# Recognizing a helical surface on nickel superoxide dismutase

The surface covered by this 90-residue minibinder is a mostly helical region of nickel superoxide dismutase from Pseudomonadota. It runs from the target's N-terminal segment, where hydrophobic and charged side chains intermingle, across neighboring helices and loops bearing tryptophan, histidine and several basic residues.

Target sequence: MFHKLLEKVDALVNFERASAHCDIPCKIYDPVSAQLAALSVIRFADLIEELNGENPAQLVRLVREKEIHAEKVKQEIRVIWGDYFKAPQIEKYPDVHELAHKIMMAGSACKQHTSRDKGVELLNLVNQFAEYFWSSKDVATYTATCPYPPAEQVVYPKLA

Starting binder: HSALIAAAMRADDEGLLELLRYVLRMVAAKHGEDDDEEVEEVMRYIRDGIDEAVEAYRERMPDASEADVEQYKRNNLLYFFYEALDLLDQ

The two are predicted to dock like this:
Amino acid sequence: MFHKLLEKVDALVNFERASAHCDIPCKIYDPVSAQLAALSVIRFADLIEELNGENPAQLVRLVREKEIHAEKVKQEIRVIWGDYFKAPQIEKYPDVHELAHKIMMAGSACKQHTSRDKGVELLNLVNQFAEYFWSSKDVATYTATCPYPPAEQVVYPKLA
Amino acid sequence: HSALIAAAMRADDEGLLELLRYVLRMVAAKHGEDDDEEVEEVMRYIRDGIDEAVEAYRERMPDASEADVEQYKRNNLLYFFYEALDLLDQ
């Protein structure tokens, strides 16, 4: 039971060691990585449905990939939430901790179920987090359908 | 778990660690286990991991204030608190 929690501690430490060796540049934070992973969760759910119970080897592979990407959403959000959201951001967005919690639960639900609806719920929460992130940088956002499968609503920054 | 989350948001870091221990004990009890040593071992593993992560954070963020470092530490304590609540609901 606690093995999953201990694995997450190891993931935190491994991420920080890799970042300290400059494999991941400091101060570069963008919710797009979490958004893409959430879109991938939805896409894998669609591919699982298209298999319609056929090809058990491919089904197992698709489920595994969906679970990996659901966990990636949680990891990417944890990084931004832990690193970027300091006292000034938390004062402006005091419910960001609750939002991060909802994302962690929704990511876990995506690992436990193959329902497309769970992936859409995860994406919607990640989109709300992206709105907080961009708003904290005084960047307006808009919502649009991504121009690739699964063709879902994504929050984009208005950079120019 | 709204009452537990509200308590966590108000608690200092030591209080948050106590709430985390409490949730881990509830997880163990739900699975028919009464092993305070396992819970304390998990608590130690989490504390040591966060301490190591904080040290690495200071290295990659040399200009971080002590307040920034303390917020980073607290954000990670909250992360593991929420993960423990997720285990409780499974």
């Amino acid at each position: 039971m606690f093995h999953k929690l201990l694995e997450k501690v190891d993931a935190l430490v491994n991420f920080e060691r890799a970042s300290a060796h400059c494999d991941i540049p400091c101060k570069i934070y963008d919710p797009v990585s979490a958004q893409l992973a959430a879109l991938s969760v939805i896409r894998f759910a669609d591919l699982i449905e298209e298999l319609n119970g056929e090809n058990p080897a491919q089904l197992v592979r698709l489920v595994r990939e969906k679970e990996i990407h659901a966990e990636k959403v949680k990891q990417e959000i944890r990084v931004i939430w832990g690193d970027y959201f300091k006292a000034p951001q938390i004062e402006k967005y005091p419910d960001v901790h609750e939002l991060a919690h909802k994302i962690m639960m929704a990511g876990s639900a995506c690992k436990q179920h193959t329902s497309r609806d769970k992936g859409v719920e995860l994406l919607n929460l990640v989109n709300q987090f992206a709105e907080y992130f961009w708003s904290s940088k005084d960047v307006a956002t808009y919502t649009a359908t991504c121009p690739y499968p699964p063709a879902e609503q994504v929050v984009y920054p208005k950079l120019a | 778990h709204s009452a537990l989350i509200a308590a966590a948001m108000r608690a200092d870091d030591e209080g948050l660690l106590e709430l985390l221990r409490y949730v881990l004990r509830m997880v163990a009890a739900k699975h028919g286990e009464d092993d305070d040593e396992e819970v304390e071992e998990v608590m130690r593993y989490i504390r040591d991991g966060i301490d190591e992560a904080v040290e690495a954070y200071r290295e990659r963020m040399p200009d971080a204030s002590e307040a920034d470092v303390e917020q980073y530490k607290r954000n990670n304590l909250l992360y593991f608190f929420y993960e423990a609540l997720d285990l409780l609901d499974q």

All structures and effects on binding described here are computed, not measured. Each variant is made from the working design, the best binder so far, and compared with it. Swaps always refer to binder residues.

## Phe80Ser

Predicted affinity decreases with Phe80Ser, in binder helix 4. The phenyl ring lies against target Lys8, Val9 and Leu12, a largely nonpolar patch that serine is probably too small and polar to cover. The variant cannot be placed reliably on the target, and Phe80 stays.

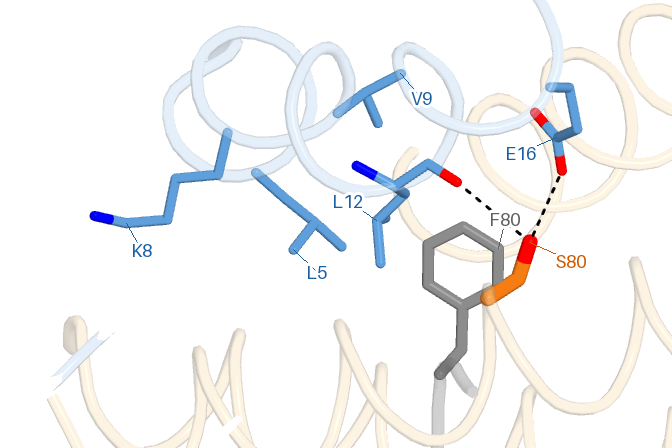
Phe80Ser is shown with the old side chain in gray, the new one in orange and target residues, including Lys8, Val9 and Leu12, in blue. Only one of the repeated predictions is pictured each time, with dashes for its possible hydrogen bonds; only those that persist from model to model count as bonds in the text.

## Tyr82Arg

Tyr82Arg, on the same helix, also lowers predicted affinity. Tyrosine nestles among the rings of target Trp81, His97 and His101, where a flexible cation may fit less well. No dependable complex emerges to show what arginine does, and the swap is dropped.

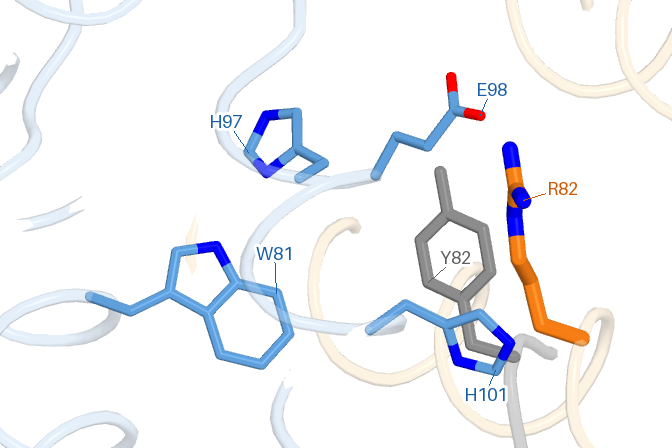
Tyr82Arg appears beside target Trp81, His97 and His101.

## Val42Gln and Glu83Tyr

Together, Val42Gln in helix 3 and Glu83Tyr in helix 4 decrease predicted affinity. Valine touches target Phe2 and Leu6, while glutamate forms salt bridges with target Lys8 and Lys74. Added polarity at the first site or lost charge at the second could be responsible, but the new binding geometry is uncertain. Neither swap is kept.

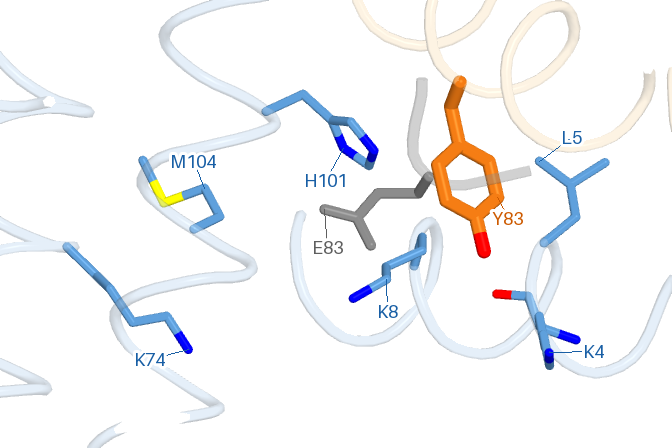
Glu83Tyr is drawn with target Lys8, Lys74 and Met104.

## Tyr72Glu

With Tyr72Glu in helix 4, predicted affinity falls. Tyrosine hydrogen-bonds to target Glu16 and rests on Gly82, whereas glutamate brings a negative charge close to target Glu16 and Asp83, making repulsion a likely cause. The salt bridge from binder Asp68 to target Lys86 also disappears. The working design is unchanged.

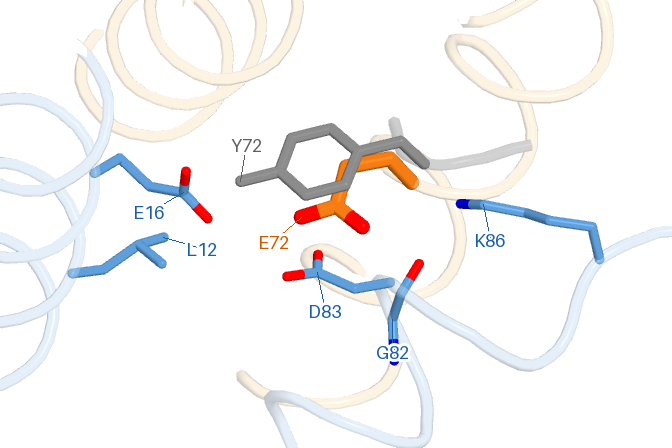
Tyr72Glu is seen near target Glu16, Gly82 and Asp83.

## Glu38Met

Glu38Met, in helix 3, leaves predicted affinity about the same. Methionine preserves glutamate's contact with target Phe2 and also reaches Met1. The extra contact brings no evident benefit, and Glu38 remains.

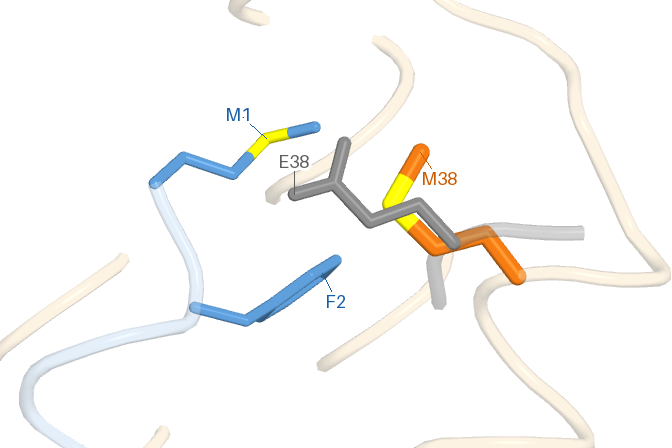
Glu38Met is shown with target Met1 and Phe2.

## Glu83Asn and Ala84Lys

A decrease in predicted affinity follows the adjacent helix 4 swaps Glu83Asn and Ala84Lys. Neutral asparagine cannot reproduce the salt bridges to target Lys8 and Lys74, and a long cation replaces an alanine that only grazes target Leu5. Either could hurt, and the modelled complex is too uncertain to interpret. Both are discarded.

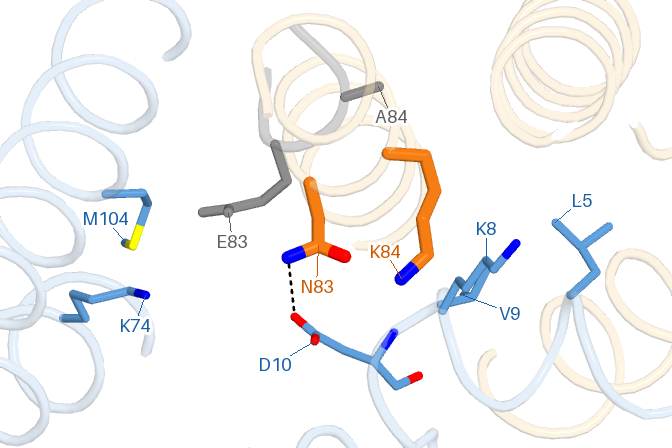
Glu83Asn and Ala84Lys appear with target Leu5, Lys8 and Lys74.

## Glu83Val

On its own, Glu83Val decreases predicted affinity. Again there is no trustworthy placement of the binder, but this time position 83 is isolated. Every replacement tried here removes a negative charge, suggesting that pairing with target Lys8 and Lys74 helps anchor helix 4. Glutamate is retained.

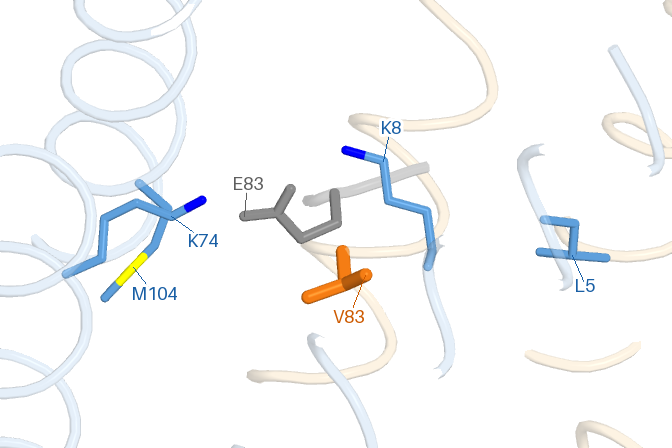
Glu83Val is pictured beside target Lys8 and Lys74.

## Ala28Gln and Tyr82Phe

Predicted affinity increases when Ala28Gln in helix 2 accompanies Tyr82Phe in helix 4. Glutamine extends alanine's contact with target Phe2 to Met1. Phenylalanine still meets target Trp81, His97 and His101, so the hydroxyl appears dispensable. The gain cannot be assigned to either swap alone, and both enter the working design.

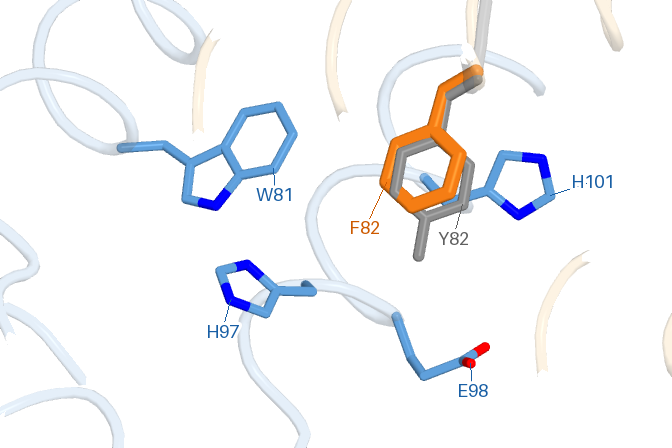
Tyr82Phe is drawn among target Trp81, His97 and His101.

## Tyr79Phe

Removing another helix 4 hydroxyl, through Tyr79Phe, decreases predicted affinity. The ring stays against target Arg78, Trp81 and Met104 and gains Lys8, but the hydrogen bond to the target's Gln75 is lost. That bond may matter, although binder Ile5 and Tyr72 also lose contacts. Tyr79 is kept.

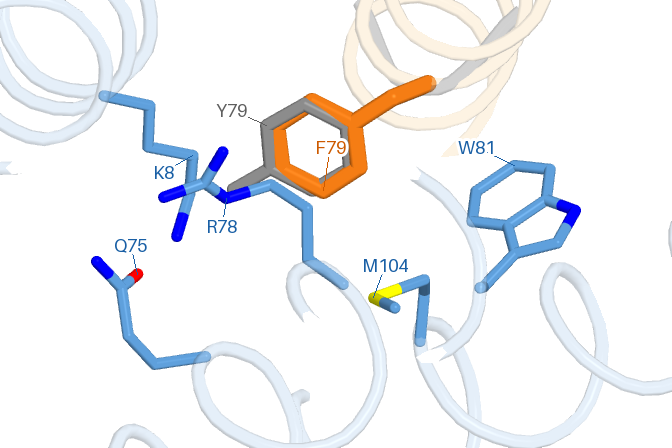
Tyr79Phe appears with target Gln75, Arg78, Trp81 and Met104.

## Tyr72Trp

Tyr72Trp raises predicted affinity. Tyrosine hydrogen-bonds to target Glu16 and touches Gly82 and Asp83. The larger indole spreads over these residues and target Leu12, and hydrogen-bonds to Asp83 instead. A broad ring carrying a donor plausibly suits this partly nonpolar, partly acidic site, even though binder Asn75 loses its hold on target Gly82. Trp72 is carried forward.

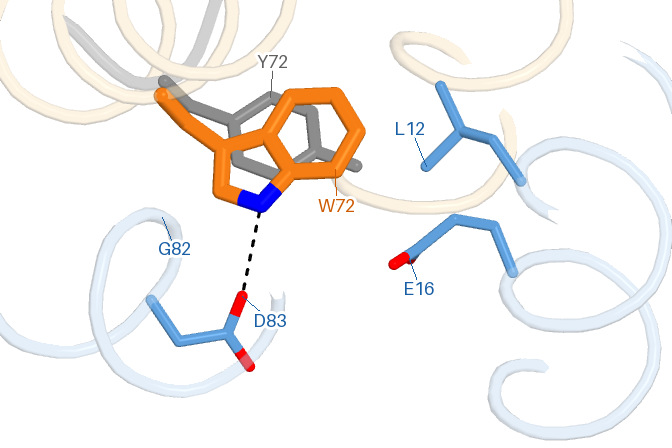
Tyr72Trp is shown against target Leu12, Glu16, Gly82 and Asp83.

## Asn75Gln

Lengthening a helix 4 side chain with Asn75Gln increases predicted affinity. Both amides touch target Trp81 and hydrogen-bond to the backbone of Trp81 and Phe85, but glutamine also reaches target His97. Elsewhere, binder Met9 gains target Glu98 while some other contacts lapse. The extra methylene may help by adding reach without sacrificing the backbone bonds, and the working design adopts it.

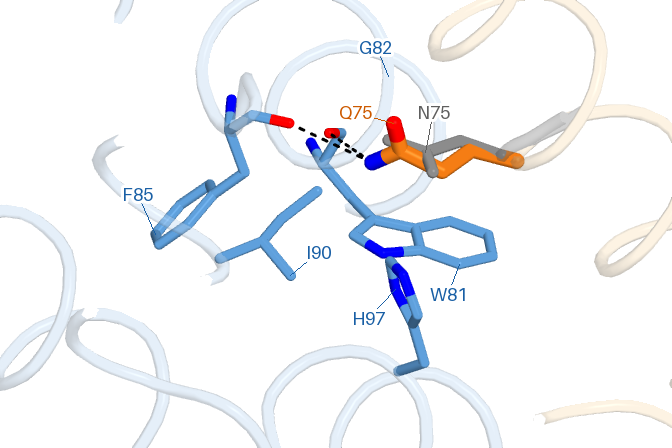
Asn75Gln is seen with target Trp81, Phe85 and His97.

## Val27Ile

Predicted affinity decreases sharply with Val27Ile, in helix 2. Valine contacts target Phe2, but isoleucine meets Leu5 as the binder shifts on the target. Binder Leu24 and Gln28 also leave Phe2, and binder His31 trades target Met1 for Lys8. The original arrangement may lack room for the added carbon, so Val27 stays.

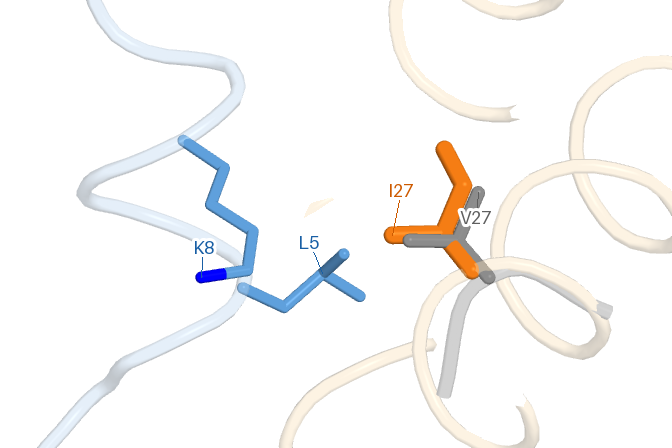
Val27Ile is shown near target Leu5 and Lys8, with the old binder superimposed on the new pose.

## Trp72Ser and Asp86Glu

Combining Trp72Ser and Asp86Glu in helix 4 lowers predicted affinity. Serine gives up the indole's contacts with target Leu12, Glu16, Gly82 and Asp83, and merely brushes Lys86. Glutamate keeps aspartate's hydrogen bond to target Ser108 and adds a salt bridge to Lys74. Losing the ring probably outweighs that bridge, though the swaps are not tested separately. Both are set aside.

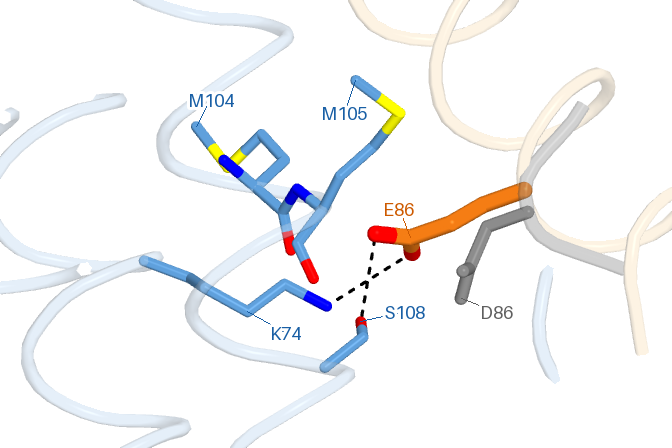
Asp86Glu is drawn beside target Lys74 and Ser108.

## Tyr57Gln

Tyr57Gln, in helix 3, brings a large decrease in predicted affinity. Tyrosine only skims target Glu16, Asp83 and Lys86, whereas glutamine lies against Glu16 and hydrogen-bonds to Asp83. Binder Trp72 loses target Glu16 and binder Met61 loses target Lys27, but the contacts do not readily explain so large a drop. Tyr57, which is retained, may support the binder's own structure.

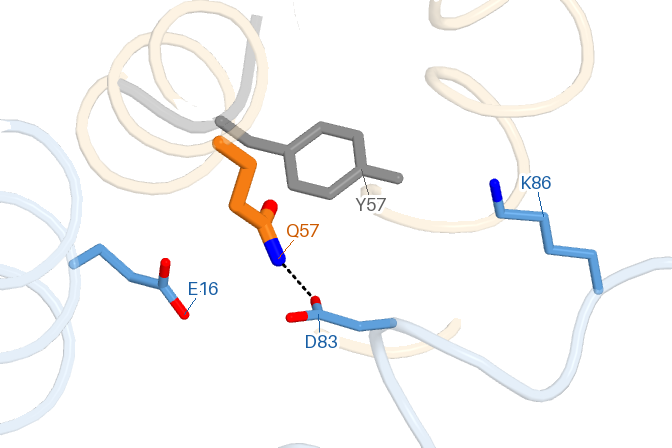
Tyr57Gln appears near target Glu16, Asp83 and Lys86.

## Ile5Asn

Predicted affinity is essentially unchanged by Ile5Asn, in helix 1. A nonpolar contact with target His101 becomes a hydrogen bond, perhaps an even trade, while binder Phe80 loses touch with target Lys8. The working design keeps Ile5.

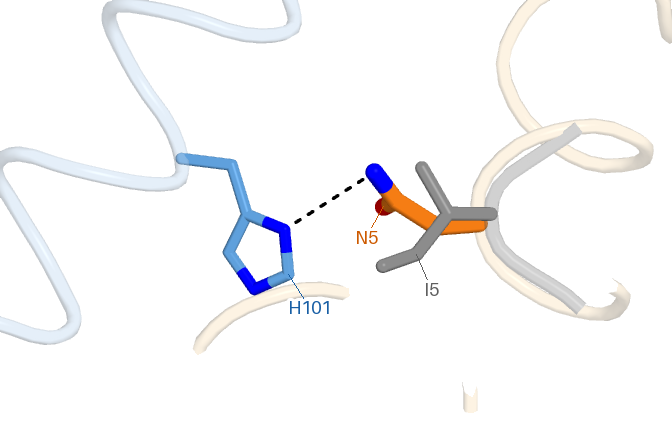
Ile5Asn is pictured with target His101.

## Leu24Ile and Trp72Leu

Leu24Ile in helix 2, paired with Trp72Leu, decreases predicted affinity. Position 24 touches target Phe2 either way, but Leu72 retains only target Gly82 of the indole's partners, and its side chain cannot hydrogen-bond. Binder Asn76 also loses its bond to target Arg78. Position 72 is the likelier cause, without being isolated, and neither swap is adopted.

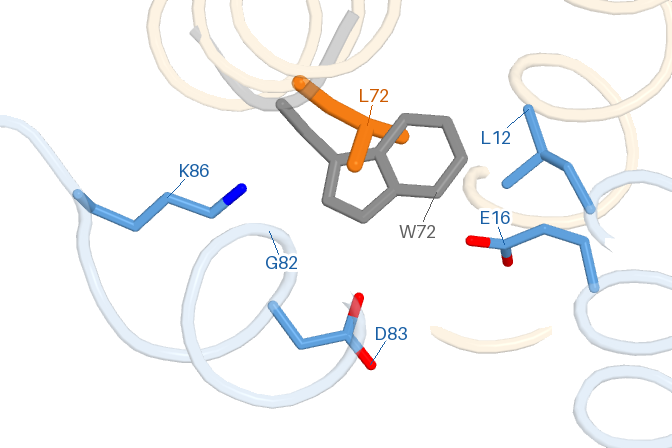
Trp72Leu is shown with target Leu12, Glu16, Gly82 and Asp83.

## Leu24Met and Asn76His

With Leu24Met in helix 2 and Asn76His in helix 4, predicted affinity increases. Methionine maintains the contact with target Phe2. Histidine, like asparagine, touches target Leu12 and hydrogen-bonds to Arg78, but it also lies against that arginine. This fuller contact may contribute, as may methionine's flexibility. Both join the working design.

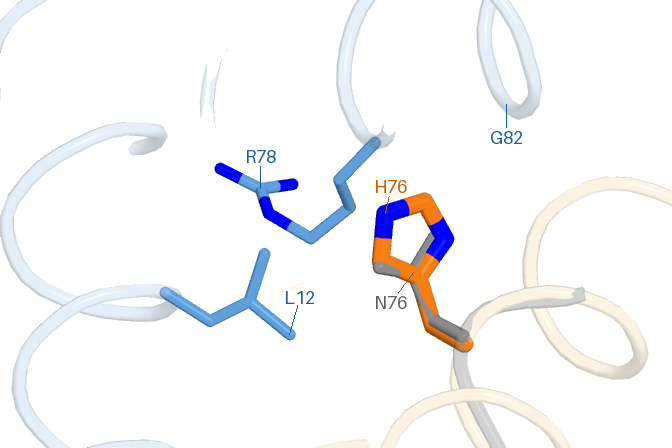
Asn76His is drawn with target Leu12, Arg78 and Gly82.

## Phe80Leu and Phe82Tyr

The helix 4 pair Phe80Leu and Phe82Tyr makes little difference to predicted affinity. Leucine holds target Val9 but loses Leu12, while tyrosine keeps target Trp81 and His101 and adds a hydrogen bond to the His97 backbone. The effects may cancel, or both may be small. The phenylalanines remain.

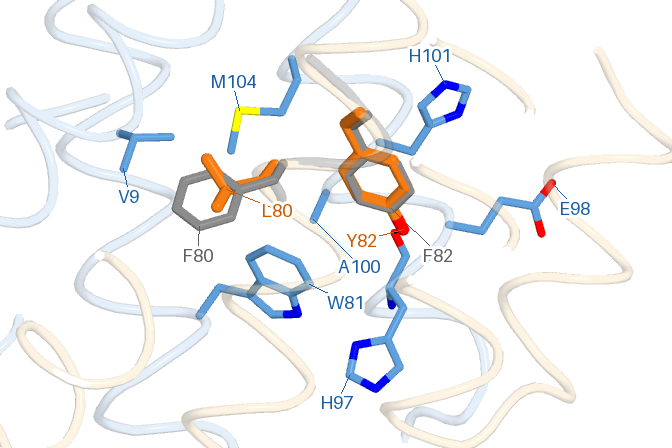
Phe80Leu and Phe82Tyr appear with target Val9, Trp81, His97 and His101.

## The resulting design

The best design overall carries Leu24Met, Ala28Gln, Tyr72Trp, Asn75Gln, Asn76His and Tyr82Phe. Its predicted affinity is far higher than the starting binder's, and its interface is modelled with confidence.

Final binder: HSALIAAAMRADDEGLLELLRYVMRMVQAKHGEDDDEEVEEVMRYIRDGIDEAVEAYRERMPDASEADVEQWKRQHLLYFFFEALDLLDQ

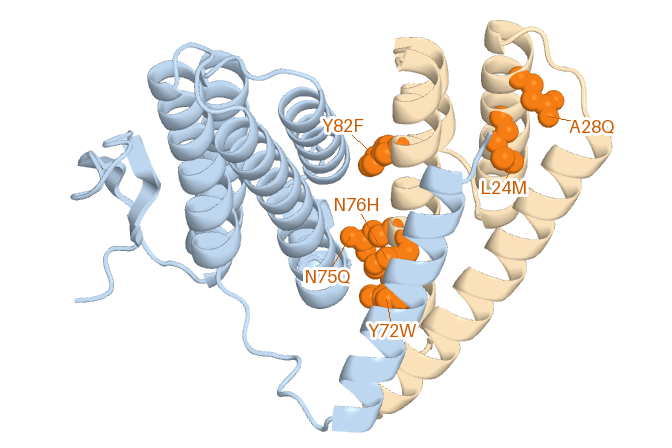
The whole final complex shows the target in pale blue, the binder in pale orange and the side chains that differ from the start as orange spheres.

## What this target wants from a binder

Binder helix 4 carries much of the interface. There the predictions favor a large aromatic donor at 72 beside target Glu16 and Asp83, glutamine at 75 against the target backbone, tyrosine at 79, and a carboxylate at 83 facing target Lys8 and Lys74. They also favor a bulky hydrophobe at 80 and an aromatic ring at 82. Histidine at 76 is supported only together with methionine at 24.

Binder helices 2 and 3 enclose the target's N-terminus, with Met24, Val27 and Gln28 gathered around target Phe2 in the favored design. The predictions argue against enlarging 27 to isoleucine, placing an acid at 72, neutralizing 83, or putting serine at 80 or arginine at 82. They also favor preserving Tyr57, however little of the target it touches.